Side-chain swaps in a minibinder against a Pseudomonas DUF1652 protein

The target was a DUF1652 domain-containing protein from Pseudomonas.

Target sequence: MLSTLELRHLIESAFLPLSCECRIDPGGSLHAQIFEPVTGRVELLVTGIPASSLSGNLAITKLIGDIRHDLKATHERRGLQRIR

Starting binder sequence: MRVTVKSYEELYEASRRFALEELKKQGINLSEKIVERKLREAVRIIEEILKNPEIDVVKTYLGKDGGYWVILRLMIEQEEDGSLVVEMELIVRN

Co-folded model of the target and the binder:
Amino acid sequence: MLSTLELRHLIESAFLPLSCECRIDPGGSLHAQIFEPVTGRVELLVTGIPASSLSGNLAITKLIGDIRHDLKATHERRGLQRIR
Amino acid sequence: MRVTVKSYEELYEASRRFALEELKKQGINLSEKIVERKLREAVRIIEEILKNPEIDVVKTYLGKDGGYWVILRLMIEQEEDGSLVVEMELIVRN
Repeated sequence: MLSTLELRHLIESAFLPLSCECRIDPGGSLHAQIFEPVTGRVELLVTGIPASSLSGNLAITKLIGDIRHDLKATHERRGLQRIR
Repeated sequence: MRVTVKSYEELYEASRRFALEELKKQGINLSEKIVERKLREAVRIIEEILKNPEIDVVKTYLGKDGGYWVILRLMIEQEEDGSLVVEMELIVRN
């Protein structure tokens, strides 16, 4: 069973080389901002996820995968070179 | 749907109106009070972030209906005069 801190750490480490800042509001909603660490540009902000929906590894893995897919689509849409 | 808004209150009102109209149009049953709360949360976070860098995309998870997530996607571009050009889309996916 993952604690709140373990959950945040898992999500925050999942999107390198992009940085991720994740928190859970007192109402139990999770939000995460995924940003380019050199510029601070936020490529994706996700809000409103019930933390209770992330109680298992499958749910967490699916969320991370969905976000990675969204980030890939965003990069292709912008047509920008990625910083390696 | 694409709008230009001049304040974060206008962003909230535009996103609220769009979301509730789309939910009704698509027959999606979510609580209006919960939708409004989640959009207020999203706009508050957007305002805090936009004090510094830009945000490309915001996805707000409004709730589940029939086993599918209902998500409001915003694509945001900040203009030189401080206004926001926002493209809004409701997404339903598992």

Every structure and binding effect described here was computed, and none was measured.

1. The starting binder served as the first template, the design to beat, and received p.Arg44Ala and p.Glu54Gln. Its Arg44, in helix 2, had grazed target Asp25, while loop residue Glu54 had formed a salt bridge with target Arg41 and a backbone hydrogen bond with target Val42. In predicted binding, the pair made the binder inferior to the template. Ala44 made no lasting contact, and Gln54 kept the backbone bond but met Arg41 with a neutral hydrogen bond. Losing the charge pairing may have mattered, though neither swap was tested alone. Both were dropped.

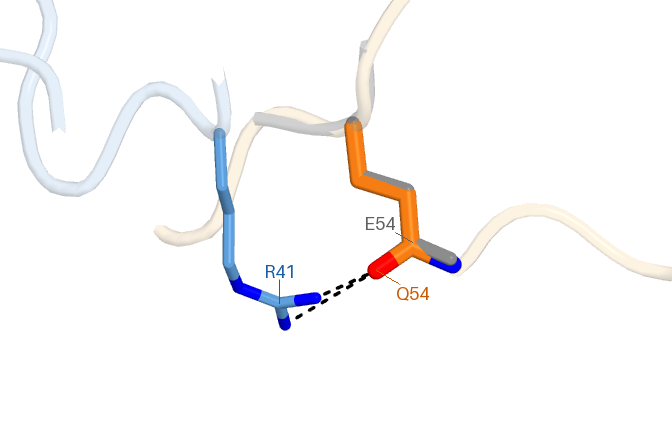
The p.Glu54Gln swap beside target Arg41, with the old side chain in gray, the new one in orange and the target in blue. The close-ups each come from a single predicted structure, whose polar contacts are dashed; some don't hold up in repeat predictions, and the text doesn't count them.

2. Next came p.Val57Glu in binder strand 2, where valine had rested against target Leu44 and paired with the backbone of target Leu45. With this swap, computed binding came out stronger than for the template. Glu57 kept both contacts and added a hydrogen bond to target Thr74 and a salt bridge to target Arg77. Its longer, acidic side chain probably tied the paired strands to the nearby target helix. This variant became the template.

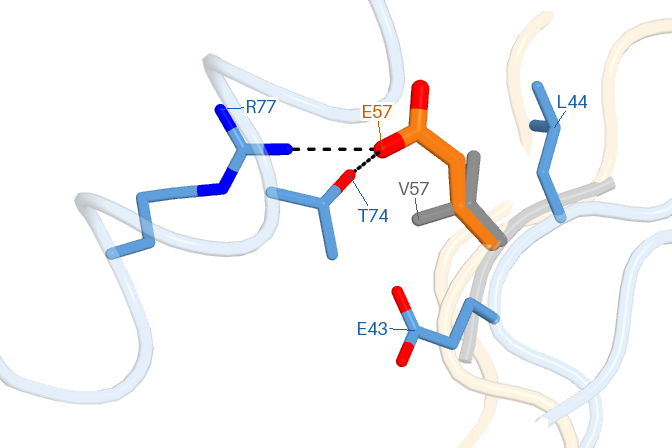
The p.Val57Glu swap with target Glu43, Leu44, Thr74 and Arg77.

3. This variant combined p.Glu48Pro and p.Glu57Ile. Binder Glu48, in helix 2, had paired with target Arg23, and Glu57 with target Thr74 and Arg77. The swaps seemed to diminish predicted affinity and were discarded. All those polar contacts vanished, although Ile57 still lay against target Leu44. Proline also tends to disrupt helices, so either change could have contributed.

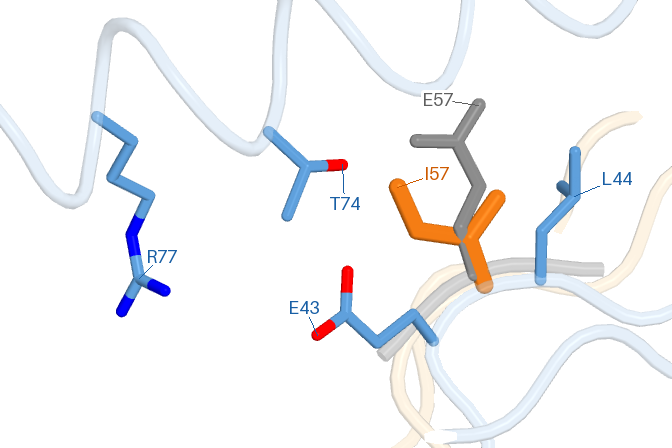
The p.Glu57Ile swap with target Leu44, Thr74 and Arg77.

4. Then p.Asp56Trp came with p.Arg93His. In the binder loop, Asp56 had formed salt bridges with target Arg41 and Arg78; in strand 4, Arg93 had formed one with target Asp70. The predicted call for the pair: binding was down. Trp56 leaned on target Thr74, Arg78 and Gln81, and His93 hydrogen-bonded to target Asp66. Apparently this did not make up for the lost bridges, including Glu57's, or for the loop's lost backbone bonds to target Val42. The template stood.

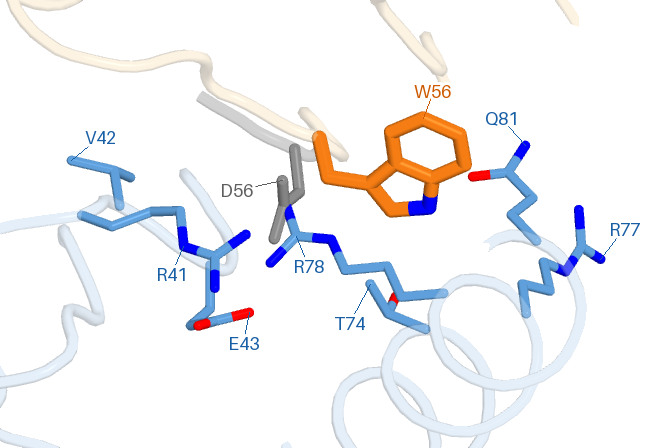
The p.Asp56Trp swap with target Arg41, Thr74, Arg78 and Gln81.

5. The swap p.Glu57Pro replaced the binder glutamate that reached target Thr74 and Arg77. Introducing it sharply decreased modelled affinity, and it was dropped. Pro57 touched target Leu44 and Thr74 and retained a backbone bond to Leu45, but the side-chain polar contacts were gone. Binder Glu54 also lost its bond to target Val42, and Asp56 its bridge to target Arg41. Rigid and lacking a backbone NH, proline plausibly distorted the strand and the preceding loop.

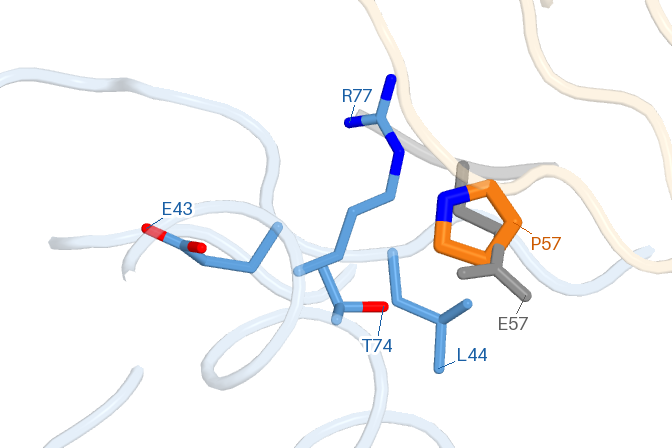
The p.Glu57Pro swap with target Leu44, Thr74 and Arg77.

6. In binder helix 2, p.Glu41Met replaced an acid that hydrogen-bonded to target Ser29, touched His31 and sat near the like charge of Asp25. It appeared inconsequential for predicted binding and was not kept. Met41 only brushed target Asp25 and His31, so relief from repulsion may have offset the lost contacts.

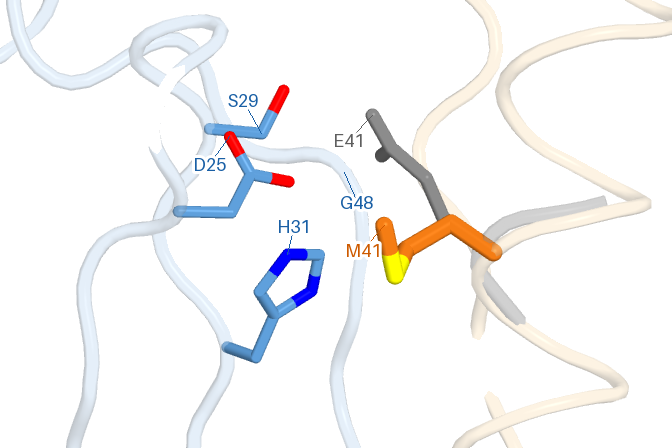
The p.Glu41Met swap with target Asp25, Ser29 and His31.

7. The same helix received p.Lys38Ser and p.Ile46Trp. Binder Lys38 had hydrogen-bonded to the backbone of target Gly48, and Ile46 had skimmed target Leu45. For binding, the pair was predicted to make the binder inferior to the template, which stayed. Ser38 seemed too short to reach the target, and Trp46 made only glancing contact despite its bulk. The effects of the two could not be separated.

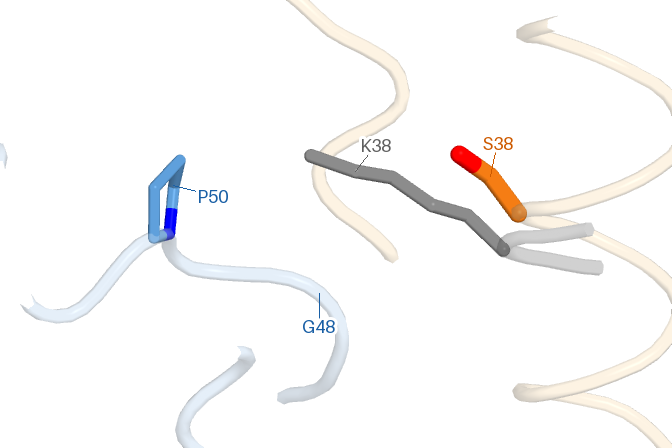
The p.Lys38Ser swap with target Gly48 and Pro50.

8. The swap p.Asp56Asn neutralized the binder loop residue that bridged target Arg41 and Arg78. With it, computed binding came out about equal to the template's, and aspartate stayed. Asn56 kept the backbone bond to target Val42, hydrogen-bonded to target Glu43 and lay against Arg78. A charge here thus seemed dispensable when a similarly sized polar residue supplied other contacts.

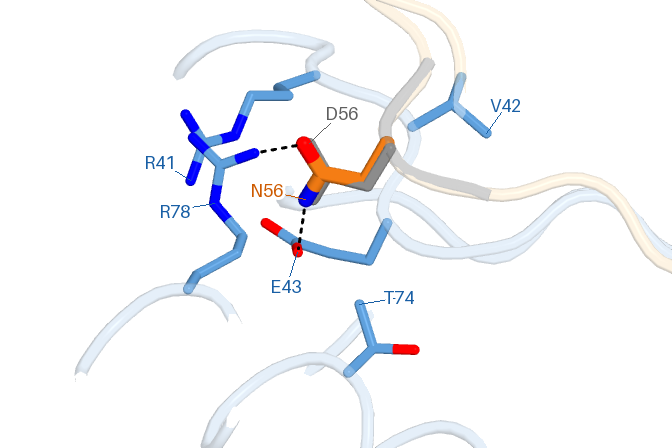
The p.Asp56Asn swap with target Arg41, Val42, Glu43 and Arg78.

9. Back in helix 2, p.Glu41Asp accompanied p.Ile49Met. Binder Glu41 had contacted target Ser29 and His31, and binder Ile49 had nestled against target Gln33, Val42 and Leu45. The pair seemed to enhance predicted affinity, and both swaps entered the template. Asp41 lost those contacts and remained near target Asp25, while Met49 touched Gln33 and Leu45. The contacts did not explain the gain, and neither swap could claim it alone.

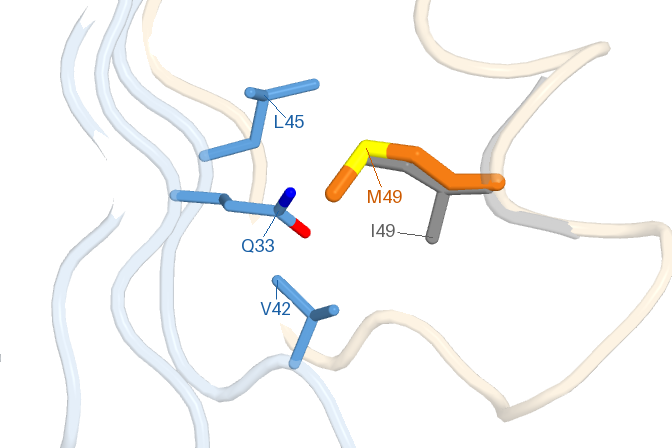
The p.Ile49Met swap with target Gln33, Val42 and Leu45.

10. On this template, p.Glu57Leu removed the binder carboxylate that engaged target Thr74 and Arg77. The computed verdict was that binding was down, so glutamate stayed. Leu57 held on to target Leu44 and Leu45, but neighbouring Asp56 lost its backbone bond to target Val42. Hydrophobic contact apparently could not replace the polar links.

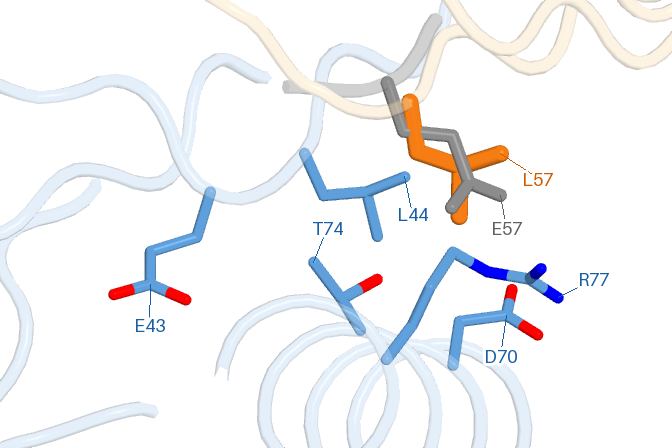
The p.Glu57Leu swap with target Leu44, Thr74 and Arg77.

11. Next, p.Glu57Ile came alone, at the same binder position facing target Thr74 and Arg77. Introducing it decreased expected affinity, and it was set aside. Ile57 touched target Leu44 and Thr74 but offered no side-chain hydrogen bond or salt bridge. Isoleucine generally suits strands, yet here those missing interactions probably counted for more.

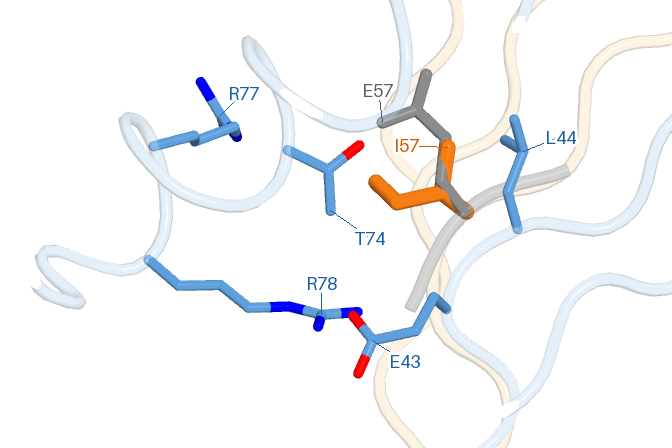
The p.Glu57Ile swap with target Leu44, Thr74, Arg77 and Arg78.

12. The swap p.Ala42Asn enlarged a residue of binder helix 2 that sat against target Thr47. In the model it appeared inconsequential for binding, and alanine remained. Asn42 hydrogen-bonded to Thr47, while binder Lys38 eased away from target Gly48. A new hydrogen bond may have gained little because polar groups must give up water to form one.

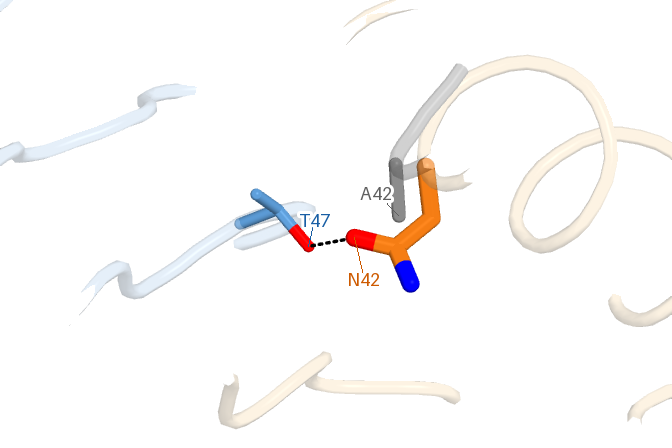
The p.Ala42Asn swap with target Thr47.

13. Binder strand 2 then took p.Glu57Leu and p.Tyr61Arg. Glu57 had engaged target Thr74 and Arg77, while Tyr61 had covered target Val46 and Ile49. In predicted binding, this variant was far inferior to the template and was dropped. Leu57 again lacked the polar links; Arg61 gained a salt bridge to target Asp66 but lost Val46. Since p.Glu57Leu alone had cost less, the tyrosine swap likely added harm, perhaps by taking an aromatic ring off a hydrophobic patch.

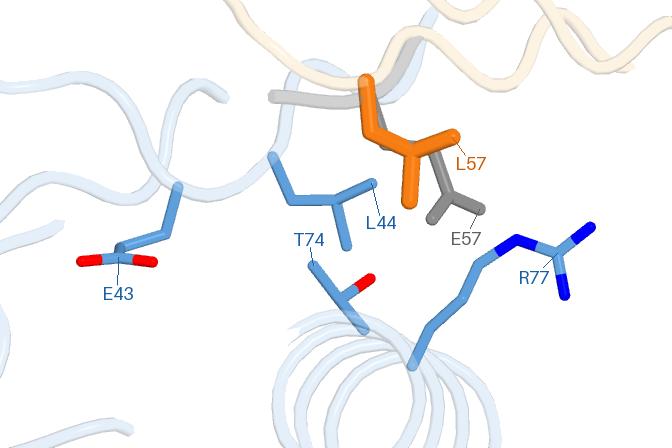
The p.Glu57Leu swap with target Glu43, Leu44, Thr74 and Arg77.

14. In the binder loop, p.Ile55Leu reshaped a side chain resting on target Val42. With it, modelled binding came out level with the template, which was retained. Leu55 touched the same valine, suggesting that the exact branching mattered little.

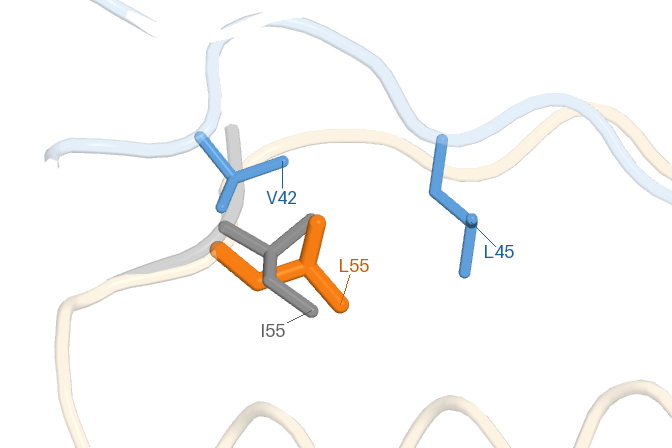
The p.Ile55Leu swap with target Val42 and Leu45.

15. The swap p.Glu57Arg reversed the binder charge paired with target Arg77. It seemed to diminish computed affinity and was discarded. Arg57 kept its contacts with target Leu44 and Leu45 but lost the Thr74 hydrogen bond and put a positive charge beside Arg77. As with the uncharged replacements, the missing carboxylate was the likely cause, here possibly joined by repulsion.

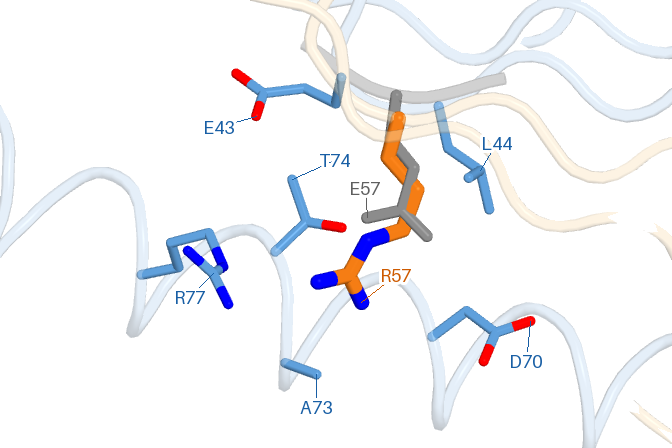
The p.Glu57Arg swap with target Leu44, Asp70, Thr74 and Arg77.

16. Then p.Pro53Ser changed a binder loop residue that only grazed target Gly40. The predicted call: binding was up, and serine joined the template. Binder Ser53 merely brushed target Gly40 and Val42, so direct contacts did not account for the gain. A more flexible loop may have settled more easily against the target.

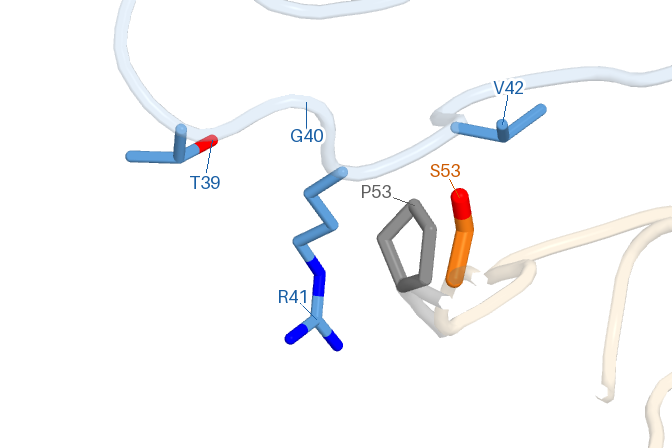
The p.Pro53Ser swap with target Thr39, Gly40, Arg41 and Val42.

17. This variant carried p.Tyr61Gln and p.Met75Trp. Binder Tyr61 had lain over target Val46 and Ile49, and Met75, in strand 3, against target Arg77. Introducing the pair greatly decreased predicted affinity, and neither was kept. Gln61 lost Val46, and although Trp75 still touched Arg77, that arginine traded its bridge with binder Glu57 for one with binder Glu87. The lost tyrosine contact, the rearranged bridge or both could have been responsible.

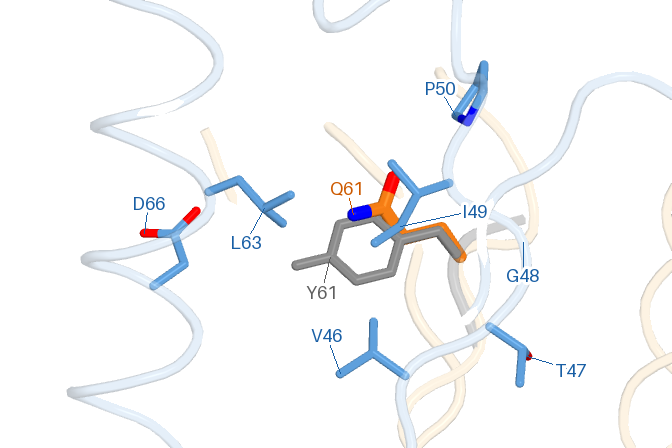
The p.Tyr61Gln swap with target Val46, Thr47 and Ile49.

18. The swap p.Ala42Ser added a hydroxyl to binder helix 2, where alanine now scarcely reached target Thr47. It appeared to make no real difference to computed binding and was not adopted. Ser42 touched and hydrogen-bonded to Thr47, but as with asparagine, the bond seemed to add little.

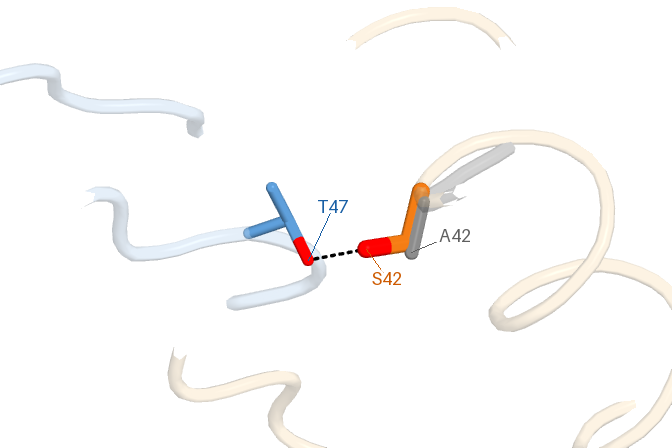
The p.Ala42Ser swap with target Thr47.

19. The swaps p.Asp56Val and p.Glu57Ile removed adjacent binder acids that had bridged target Arg41, Arg78 and Arg77. In expected binding, they left the binder inferior to the template and were dropped. Val56 had no lasting contact, even through its backbone, while Ile57 touched target Leu44 and Thr74 and stayed paired with Leu45. Two nonpolar side chains probably suited this arginine-rich surface poorly, though valine's own share was unclear.

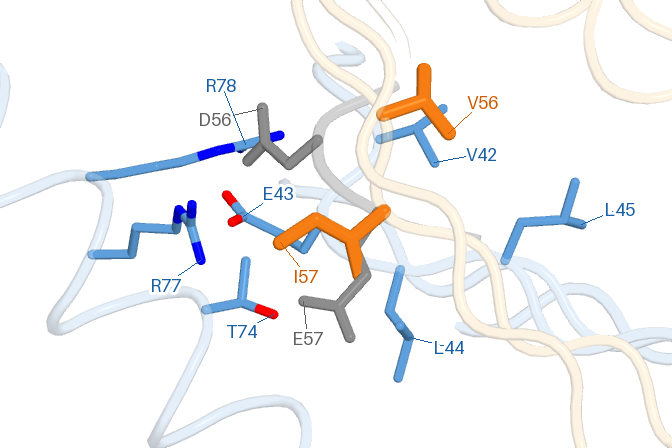
The p.Asp56Val and p.Glu57Ile swaps with target Val42, Leu44, Thr74, Arg77 and Arg78.

The best design overall carried p.Glu41Asp, p.Ile49Met, p.Pro53Ser and p.Val57Glu. It was predicted to bind far better than the start, with a confidently modelled interface.

Final binder sequence: MRVTVKSYEELYEASRRFALEELKKQGINLSEKIVERKLRDAVRIIEEMLKNSEIDEVKTYLGKDGGYWVILRLMIEQEEDGSLVVEMELIVRN

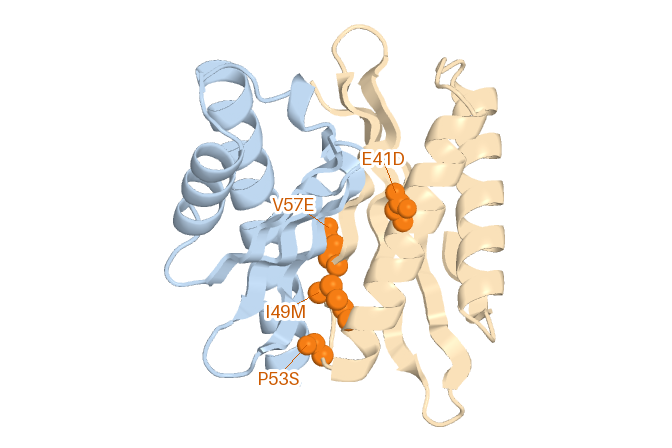
The final complex, with the target in pale blue, the binder in pale orange and side chains that differ from the start as orange spheres.

What did this target want from a binder? The predictions favored backbone pairing from binder residues 54 to 61 along target Val42, Leu45 and Thr47. The clearest side-chain preference was glutamate at binder position 57, reaching target Thr74 and Arg77. Tyrosine at 61 appeared to suit target Val46 and Ile49, and position 56 accepted a small polar residue, aspartate or asparagine. Binder Ile45, Met49, Ile55 and Val58 gathered around target Leu45, with leucine also tolerated at 55. Binder Glu54 paired with target Arg41, and binder Lys59 and Arg93 with target Asp70, though these bridges were not tested individually. Serine at binder position 53, and Asp41 together with Met49, were favored for less evident reasons.

The predictions disfavored hydrophobic or positive residues at binder position 57, and proline there most of all. They also went against variants that included a replacement for Tyr61 or a nonpolar residue at 56, and gave no clear reward for extra hydrogen bonds from position 42. Overall, they favored an intact strand pairing, with nonpolar side chains over the target's hydrophobic patches and acids within reach of its arginines.